# Designing a nanobody against polyribonucleotide nucleotidyltransferase

The target is polyribonucleotide nucleotidyltransferase from Lachnospiraceae, possibly a single domain of it: MMDKAVEYIKTIVTDYQEGQIFQGIVVSIKEFGAFIEFAPGKEGMVHISKIARERINRVEDVLTLGDKVTVVCLGKDKMGRMSFSMKDVAQK

The starting nanobody, numbered sequentially along its chain, is: DVQLVESGGGLVQPGGSLRLSCAASESDIADDFMAWYRQGPGEQRELVAVIKSGGIINYADSVKGRFTISRDNAKNMVYLLMSNLRPEDTAVYYCNRYFAGPWGQGTQVTVSS

Here is the predicted structure of the unmutated complex.
């Protein structure tokens, strides 16, 4: 039982690796990017430079709170948060 | 592989209106994020408007209140209604899926008196 819980936690952590694709919801918008909830209680961040391939002036040019977006994981930042891209994956 | 054909551009006086059309073939674009972009002479291509799944729409600040994006899923079409046009709106306009894809030829909009 405890060994299964440790393996489950490790599996959850490894499930959030570079190249994984998630559908998530925009839960916060900042000047530098947007925070995406991709699983209950789990967030990652898409930097403004990763929102669109083409020039945008503000995150709000593209995103609204509550938007459903598709993101690809780029890895983790210095704080252990998932870093995402919208521009490198199809948006449904 | 979606193919997108833009049309409806032309020469228009300042203050005028145009409606651009984007016809999609080979793939259904209903409920996709679809966007209009433009590229002026010597400029980088920039996003103008996006229509997202569920119908949520955002605009670049420079066109808010003047441009309207819409779609007709039955016809597999996306539109851009441009009103109160200004000389700085002069550009080649492109329709595309939001994230990527090959660019079409675009449609030229020229705003000049």
């Amino acid at each position: 039982m405890m060994d299964k819980a440790v393996e489950y936690i490790k599996t959850i952590v490894t499930d959030y690796q570079e190249g994984q694709i998630f559908q998530g919801i925009v839960v916060s918008i900042k000047e530098f990017g947007a925070f995406i909830e991709f699983a209950p209680g789990k967030e990652g961040m898409v930097h403004i430079s990763k929102i669109a391939r083409e020039r945008i002036n503000r995150v709000e040019d593209v995103l609204t709170l509550g938007d459903k977006v598709t993101v690809v994981c780029l890895g983790k930042d210095k704080m252990g948060r998932m870093s995402f891209s919208m521009k490198d994956v199809a948006q449904k | 592989d979606v193919q997108l054909v833009e049309s409806g551009g032309g020469l228009v006086q300042p203050g005028g209106s145009l409606r651009l059309s984007c016809a999609a073939s080979e793939s259904d674009i209903a409920d996709d994020f679809m966007a209009w972009y433009r590229q002026g002479p010597g400029e980088q291509r920039e996003l103008v408007a996006v229509i997202k799944s569920g119908g949520i729409i955002n605009y670049a600040d420079s066109v808010k209140g003047r441009f309207t994006i819409s779609r007709d899923n039955a016809k597999n079409m996306v539109y851009l209604l441009m009103s109160n046009l200004r000389p700085e709106d002069t550009a080649v306009y492109y329709c595309n899926r939001y994230f990527a894809g090959p660019w079409g030829q675009g449609t030229q909009v020229t705003v000049s008196s």

All structures and binding effects described here are predicted by computation, and none has been measured.

## Round 1: I56→E

The replacement I56→E in the binder's CDR2 is predicted to weaken binding. The isoleucine only grazes target T64 and D67, and the variant cannot be placed reliably on the target. A glutamate here would bring negative charge near D67, so repulsion is a plausible cause. The starting design remains the parent, the best design so far and the basis for the next round.

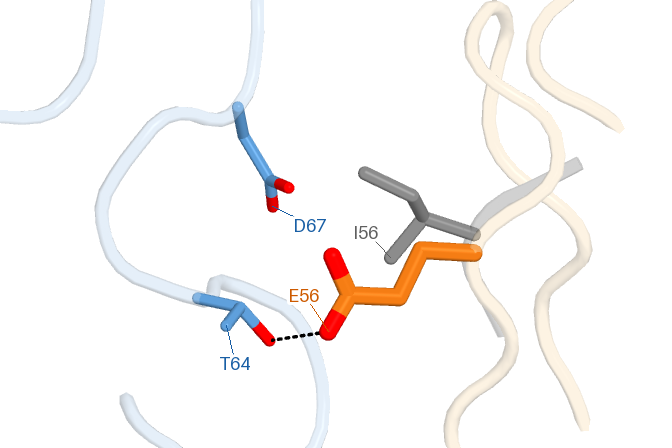
Binder I56→E beside target T64 and D67, with the old side chain gray, the new one orange and target residues blue. The close-ups each come from a single predicted structure, whose polar contacts are dashed; some don't hold up in repeat predictions, and the text doesn't count them.

## Round 2: D31→G + F33→Y

Predicted binding is essentially unchanged by D31→G + F33→Y in CDR1. Binder position 31 brushes target K92 with either residue. Tyrosine at 33 keeps the phenylalanine's packing against target Q91 and K92 and adds a hydrogen bond to the backbone of target K68. That bond brings the pair no evident net gain, and neither replacement is kept.

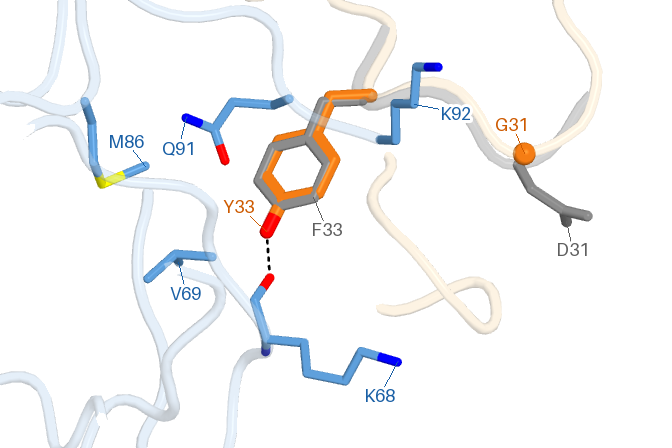
Binder D31→G + F33→Y with target K68, V69, M86, Q91 and K92.

## Round 3: Y98→F

Y98→F in CDR3 leaves predicted binding about where it was. Removing the hydroxyl removes a hydrogen bond to the backbone of target I51. The ring still rests on target A52 and V62 but gives up I51, M86 and Q91, and binder R45 loses its backbone bond to target R55. The hydroxyl appears dispensable, though the parent stays as it is.

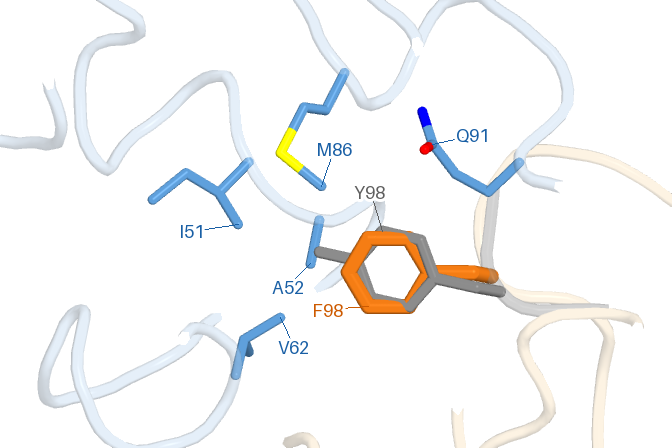
Binder Y98→F among target I51, A52, V62, M86 and Q91.

## Round 4: F33→L + F99→Y

Together, F33→L + F99→Y are predicted to weaken binding, and both are dropped. In the parent, F33 lies against target Q91 and K92, while F99 in CDR3 contacts target K87, V89 and A90 and hydrogen-bonds through its backbone to target R53. The variant has no dependable modelled position, and we cannot separate the loss of a ring at 33 from the added hydroxyl at 99.

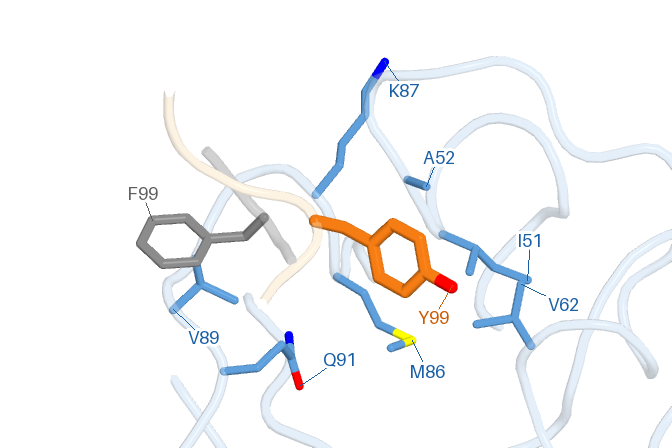
Binder F99→Y with nearby target residues, including M86, K87, V89 and Q91.

## Round 5: A100→G

A100→G in CDR3 is predicted to weaken binding. The alanine makes only marginal contact with target R53, and the variant's placement is uncertain, so contacts do not explain the result. Glycine may make the loop more flexible and costlier to order. The parent keeps its alanine.

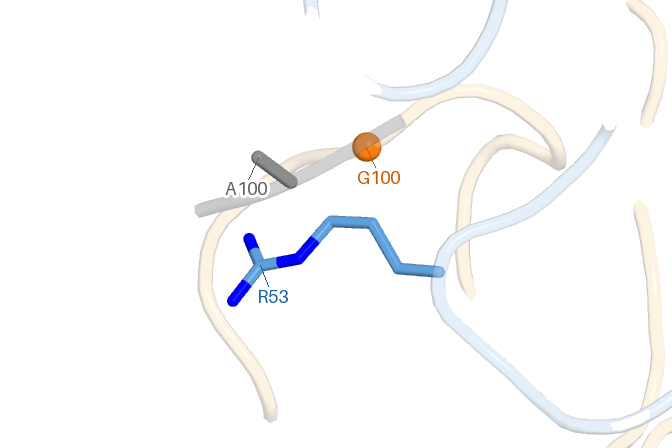
Binder A100→G beside target R53.

## Round 6: D31→T + D32→Q + V50→A

Weaker binding is predicted for D31→T + D32→Q + V50→A, so the parent stands. Its CDR1 aspartates sit at the fringe of the interface, near the target's C-terminal end, whereas V50 in CDR2 meets target V62. Alanine could shrink that hydrophobic contact, but with simultaneous changes and no trustworthy complex, the cause remains open.

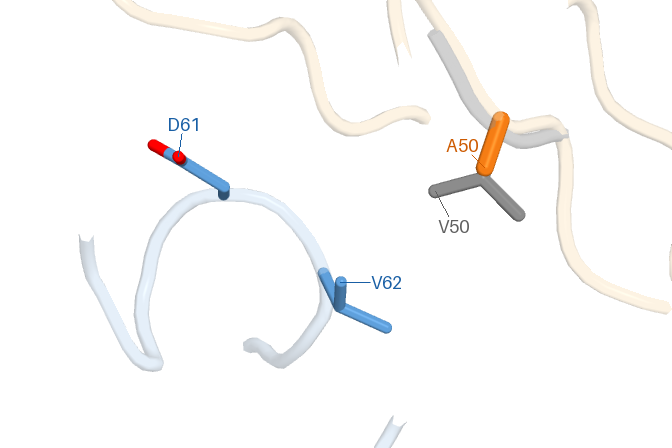
Binder V50→A, overlaid on the parent's pose, with target D61 and V62.

## Round 7: N58→F + F99→V

The pair N58→F + F99→V is predicted to weaken binding and is not kept. Binder N58 in CDR2 hydrogen-bonds to target T64 and to the backbone of target E60 and L63. A phenylalanine side chain cannot make such bonds, and valine at 99 has less reach toward target K87, V89 and A90. Either could matter, as the variant finds no convincing position.

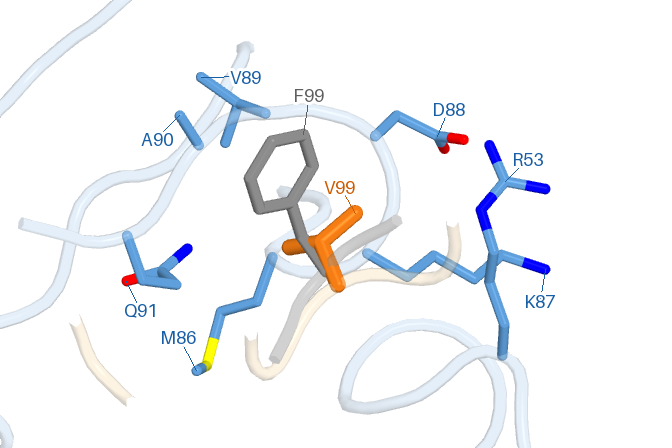
Binder F99→V, overlaid on the parent's pose, near target R53, K87, V89 and A90.

## Round 8: F99→N

F99→N is predicted to strengthen binding greatly. The phenylalanine lay against target K87, V89 and A90. Asparagine contacts target A52, R53 and K87, keeps its own backbone bond to R53, and adds hydrogen bonds to the backbone of target I51 and R53. A small amide, able both to donate and to accept hydrogen bonds, seems to suit this stretch of main chain better than a ring does.

In the binder's framework, R45 gains a salt bridge with target E54, and L47 shifts from target V62 to target D61. This variant becomes the parent.

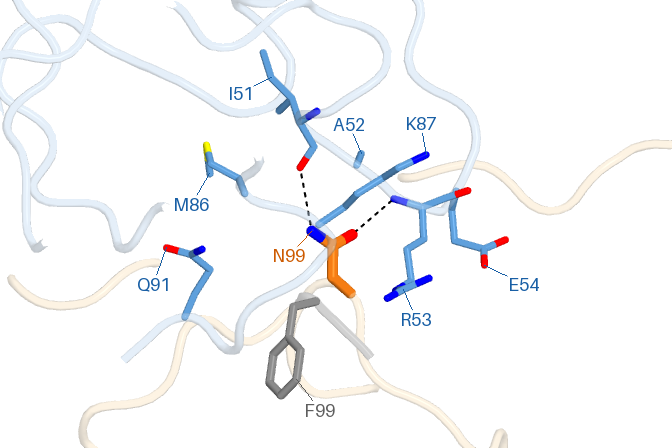
Binder F99→N with target I51, A52, R53, E54, M86, K87 and Q91.

## Round 9: F33→D

F33→D is predicted to weaken binding sharply. It removes the ring that lies against target Q91 and K92, and no reliable complex emerges. Although lysine is nearby, a short, charged side chain apparently cannot substitute for a broad packing surface. Binder F33 stays.

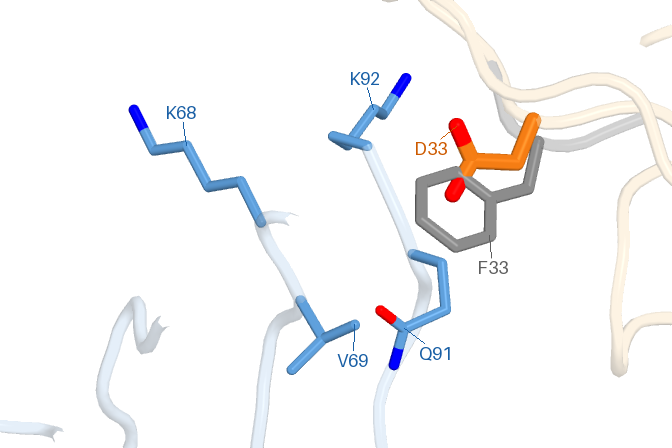
Binder F33→D, overlaid on the parent's pose, with target K68, V69, Q91 and K92.

## Round 10: Y98→N

With Y98→N, predicted binding weakens greatly. The tyrosine reaches target A52 and V62 and bonds to the backbone of I51. Asparagine leaves that patch for target A90 and Q91, bonding to the Q91 backbone. Other contacts rearrange: binder F33 and L47 pick up target V62, but binder R45 and L47 lose their backbone bonds to target R55.

Since phenylalanine is tolerated in round 3, the ring is probably what position 98 needs. The parent is unchanged.

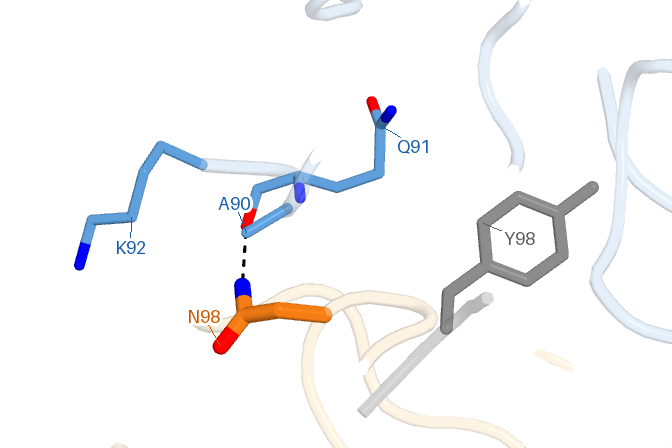
Binder Y98→N, with the parent overlaid on the new pose, beside target A90, Q91 and K92.

## Round 11: F33→L + K52→R + Y59→D

The combination F33→L + K52→R + Y59→D is predicted to weaken binding severely and is discarded. Binder K52 in CDR2 forms a salt bridge with target D67 and bonds to the backbone of target V62. Arginine keeps the charge but changes its geometry. Meanwhile, binder position 33 loses its ring, and position 59 becomes acidic near target E60 and D61. Any of these could contribute, and the variant cannot be positioned with confidence.

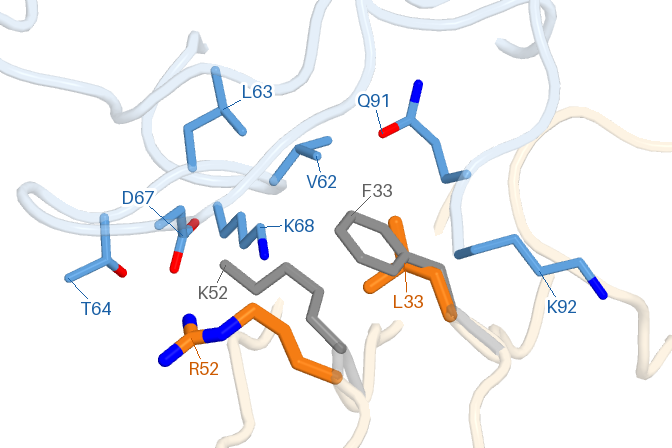
Binder F33→L + K52→R, overlaid on the parent's pose, near target V62, D67, Q91 and K92.

## Round 12: I56→R + Y98→F

I56→R + Y98→F is predicted to strengthen binding. Where isoleucine hardly reached the target, arginine forms a salt bridge with target D67 and a hydrogen bond to the backbone of L65. Binder F98 loses the bond to target I51 but holds on to A52, V62 and Q91, and binder N99 gains a bond to the backbone of target M86.

Charge complementarity at 56 would fit both this result and round 1, although the arginine is not tested alone. Both replacements enter the parent.

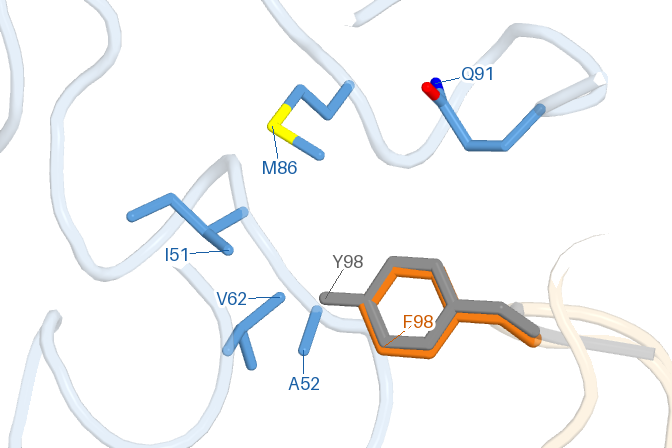
Binder Y98→F with target I51, A52, V62, M86 and Q91.

## Round 13: F33→V + F98→Y + G101→D

Binding is predicted to weaken with F33→V + F98→Y + G101→D. Valine still touches target Q91 but loses the backbone bond to it and the packing against K92. Binder V50 leaves target V62, and binder N99 loses its bond to target M86. These losses seem to outweigh the restored bond from binder Y98 to target I51 and a new salt bridge from binder D101 to target R53. None of the replacements is kept.

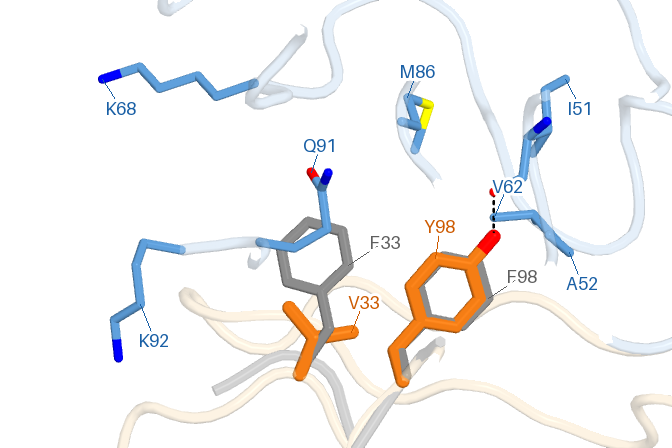
Binder F33→V + F98→Y near target I51, A52, V62, Q91 and K92.

## Round 14: V50→F + R56→W

Much weaker binding is predicted for V50→F + R56→W. Binder position 50 still meets target V62, but tryptophan at 56 gives up the salt bridge to target D67 and the bond to L65, settling on target D61 and V62. Backbone bonds from binder F33 to target Q91 and from binder R45 to target R55 also go, though binder F98 gains one to Q91. Lost charge pairing and crowding around V62 are both possible causes. The parent stands.

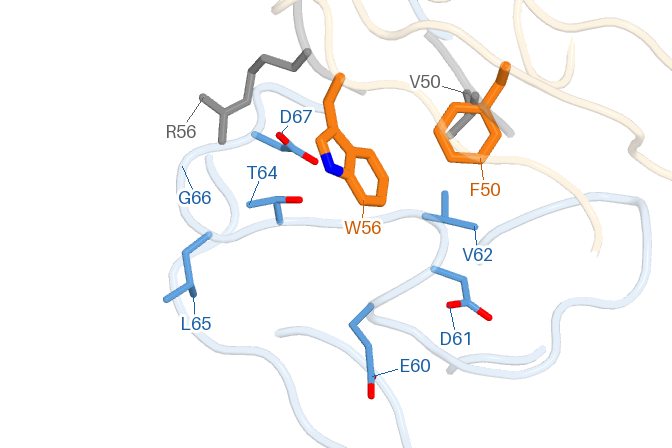
Binder V50→F + R56→W near target D61, V62, L65 and D67.

## Round 15: D31→N + F33→W + A100→S

D31→N + F33→W + A100→S is predicted to strengthen binding. Tryptophan keeps contact with target Q91 and reaches the hydrophobic V69 and M86, while giving up K92 and the backbone bond to Q91. Binder V50 loses contact with target V62. Binder position 31 still only skims target K92, and position 100 has no lasting contact before or after.

The larger ring's packing is the most visible change, but its effect is not isolated from the others. All three replacements are carried forward.

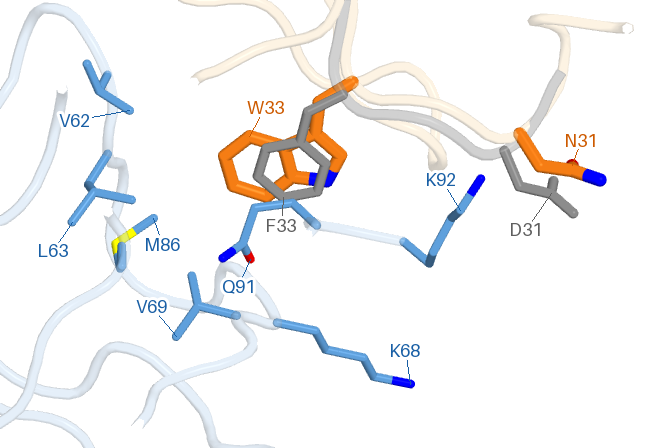
Binder D31→N + F33→W near target V69, M86, Q91 and K92.

## Round 16: W33→Q + S53→E + N58→I

Predicted binding weakens steeply with W33→Q + S53→E + N58→I, and the parent is retained. The set removes the ring on target V69 and M86, the CDR2 serine that bonds to the backbone of target K92, and the amide that bonds to target E60, L63 and T64. No credible complex results, and the damage cannot be apportioned.

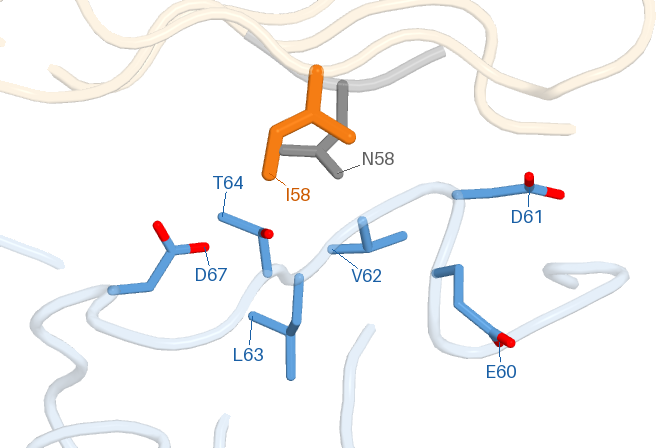
Binder N58→I with target E60, D61, V62, L63, T64 and D67.

## Round 17: N58→L + Y59→K + N99→W

N58→L + Y59→K + N99→W is predicted to weaken binding greatly. Leucine lies along target D61, V62 and L63 without the asparagine's hydrogen bonds, and lysine scarcely reaches target D61. Tryptophan at 99 abandons the backbone of target I51, R53 and M86 for V89 and A90, where the original phenylalanine sat. Nonpolar packing appears to be a poor trade for these hydrogen bonds, though the sites change together. The set is dropped.

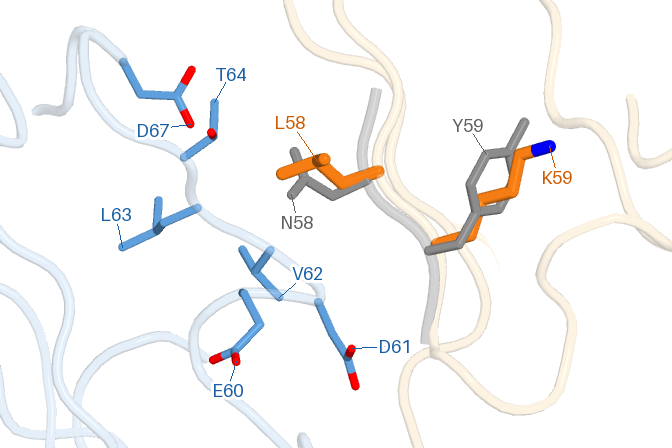
Binder N58→L + Y59→K near target E60, D61, V62, L63 and T64.

## Round 18: D28→N + D32→Y + W33→L

In CDR1, D28→N + D32→Y + W33→L is predicted to weaken binding by a wide margin. Binder position 28 makes no stable contact, and 32 stays peripheral. Leucine at 33 retains target Q91 but loses V69 and M86. Binder K52 also loses packing against target D67, and binder N99 trades its bond to target M86 for contact with K87. The result fits a need for a ring at 33 without isolating it, and the parent is kept.

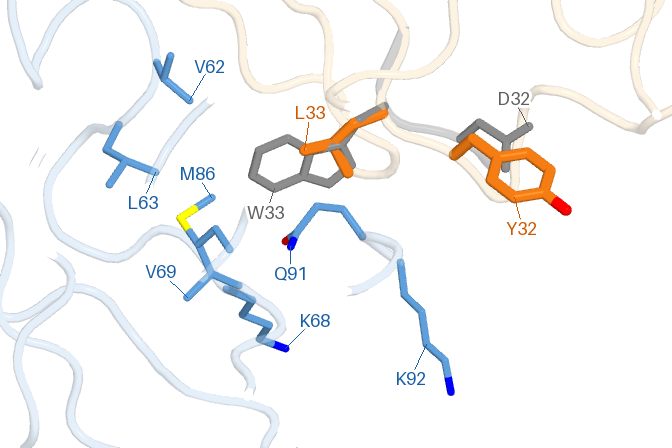
Binder D32→Y + W33→L near target V69, M86, Q91 and K92.

## The resulting design

The best design carries D31→N + F33→W + I56→R + Y98→F + F99→N + A100→S. It is predicted to bind far more strongly than the starting nanobody, and its interface is modelled with confidence.

Its sequence is: DVQLVESGGGLVQPGGSLRLSCAASESDIANDWMAWYRQGPGEQRELVAVIKSGGRINYADSVKGRFTISRDNAKNMVYLLMSNLRPEDTAVYYCNRFNSGPWGQGTQVTVSS

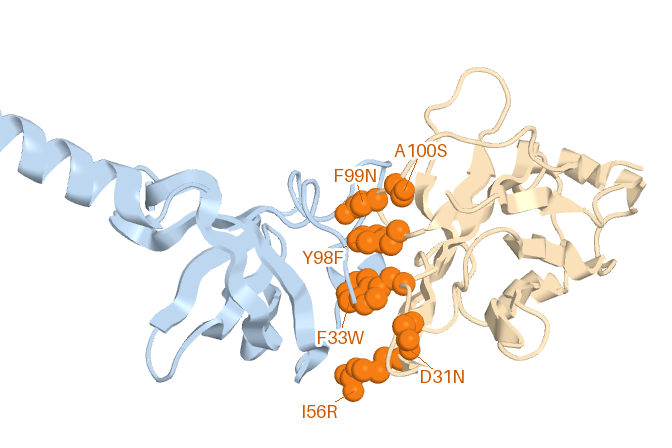
The whole final complex, with the target pale blue, the binder pale orange and side chains that differ from the start as orange spheres.

## What this target wants from a binder

The predictions favor small amides where the target offers its backbone. The clearest case is binder N99, which bonds to target I51, R53 and M86. Binder N58 plays a similar part at target E60, L63 and T64, though it is only ever replaced in combination.

They also favor aromatic rings at binder positions 33 and 98. Phenylalanine or tyrosine serves at 98, over target A52 and V62, and the best design has tryptophan at 33, against target V69, M86 and Q91. Near target D67, positive charge appears preferred, supplied by binder K52 and R56.

The binder's framework, left unchanged throughout, also carries part of the modelled interface. Its Y37, R45 and W103 meet target E54, its R45 and L47 pair with the backbone of target R55, and its D61 forms a salt bridge with target R58.

Single replacements in the binder argue against acids at 33 or 56, asparagine at 98 and glycine at 100. Combined replacements suggest, less firmly, avoiding any non-aromatic residue at 33, hydrophobic side chains at 58 or 99, and large rings at 50 and 56 together.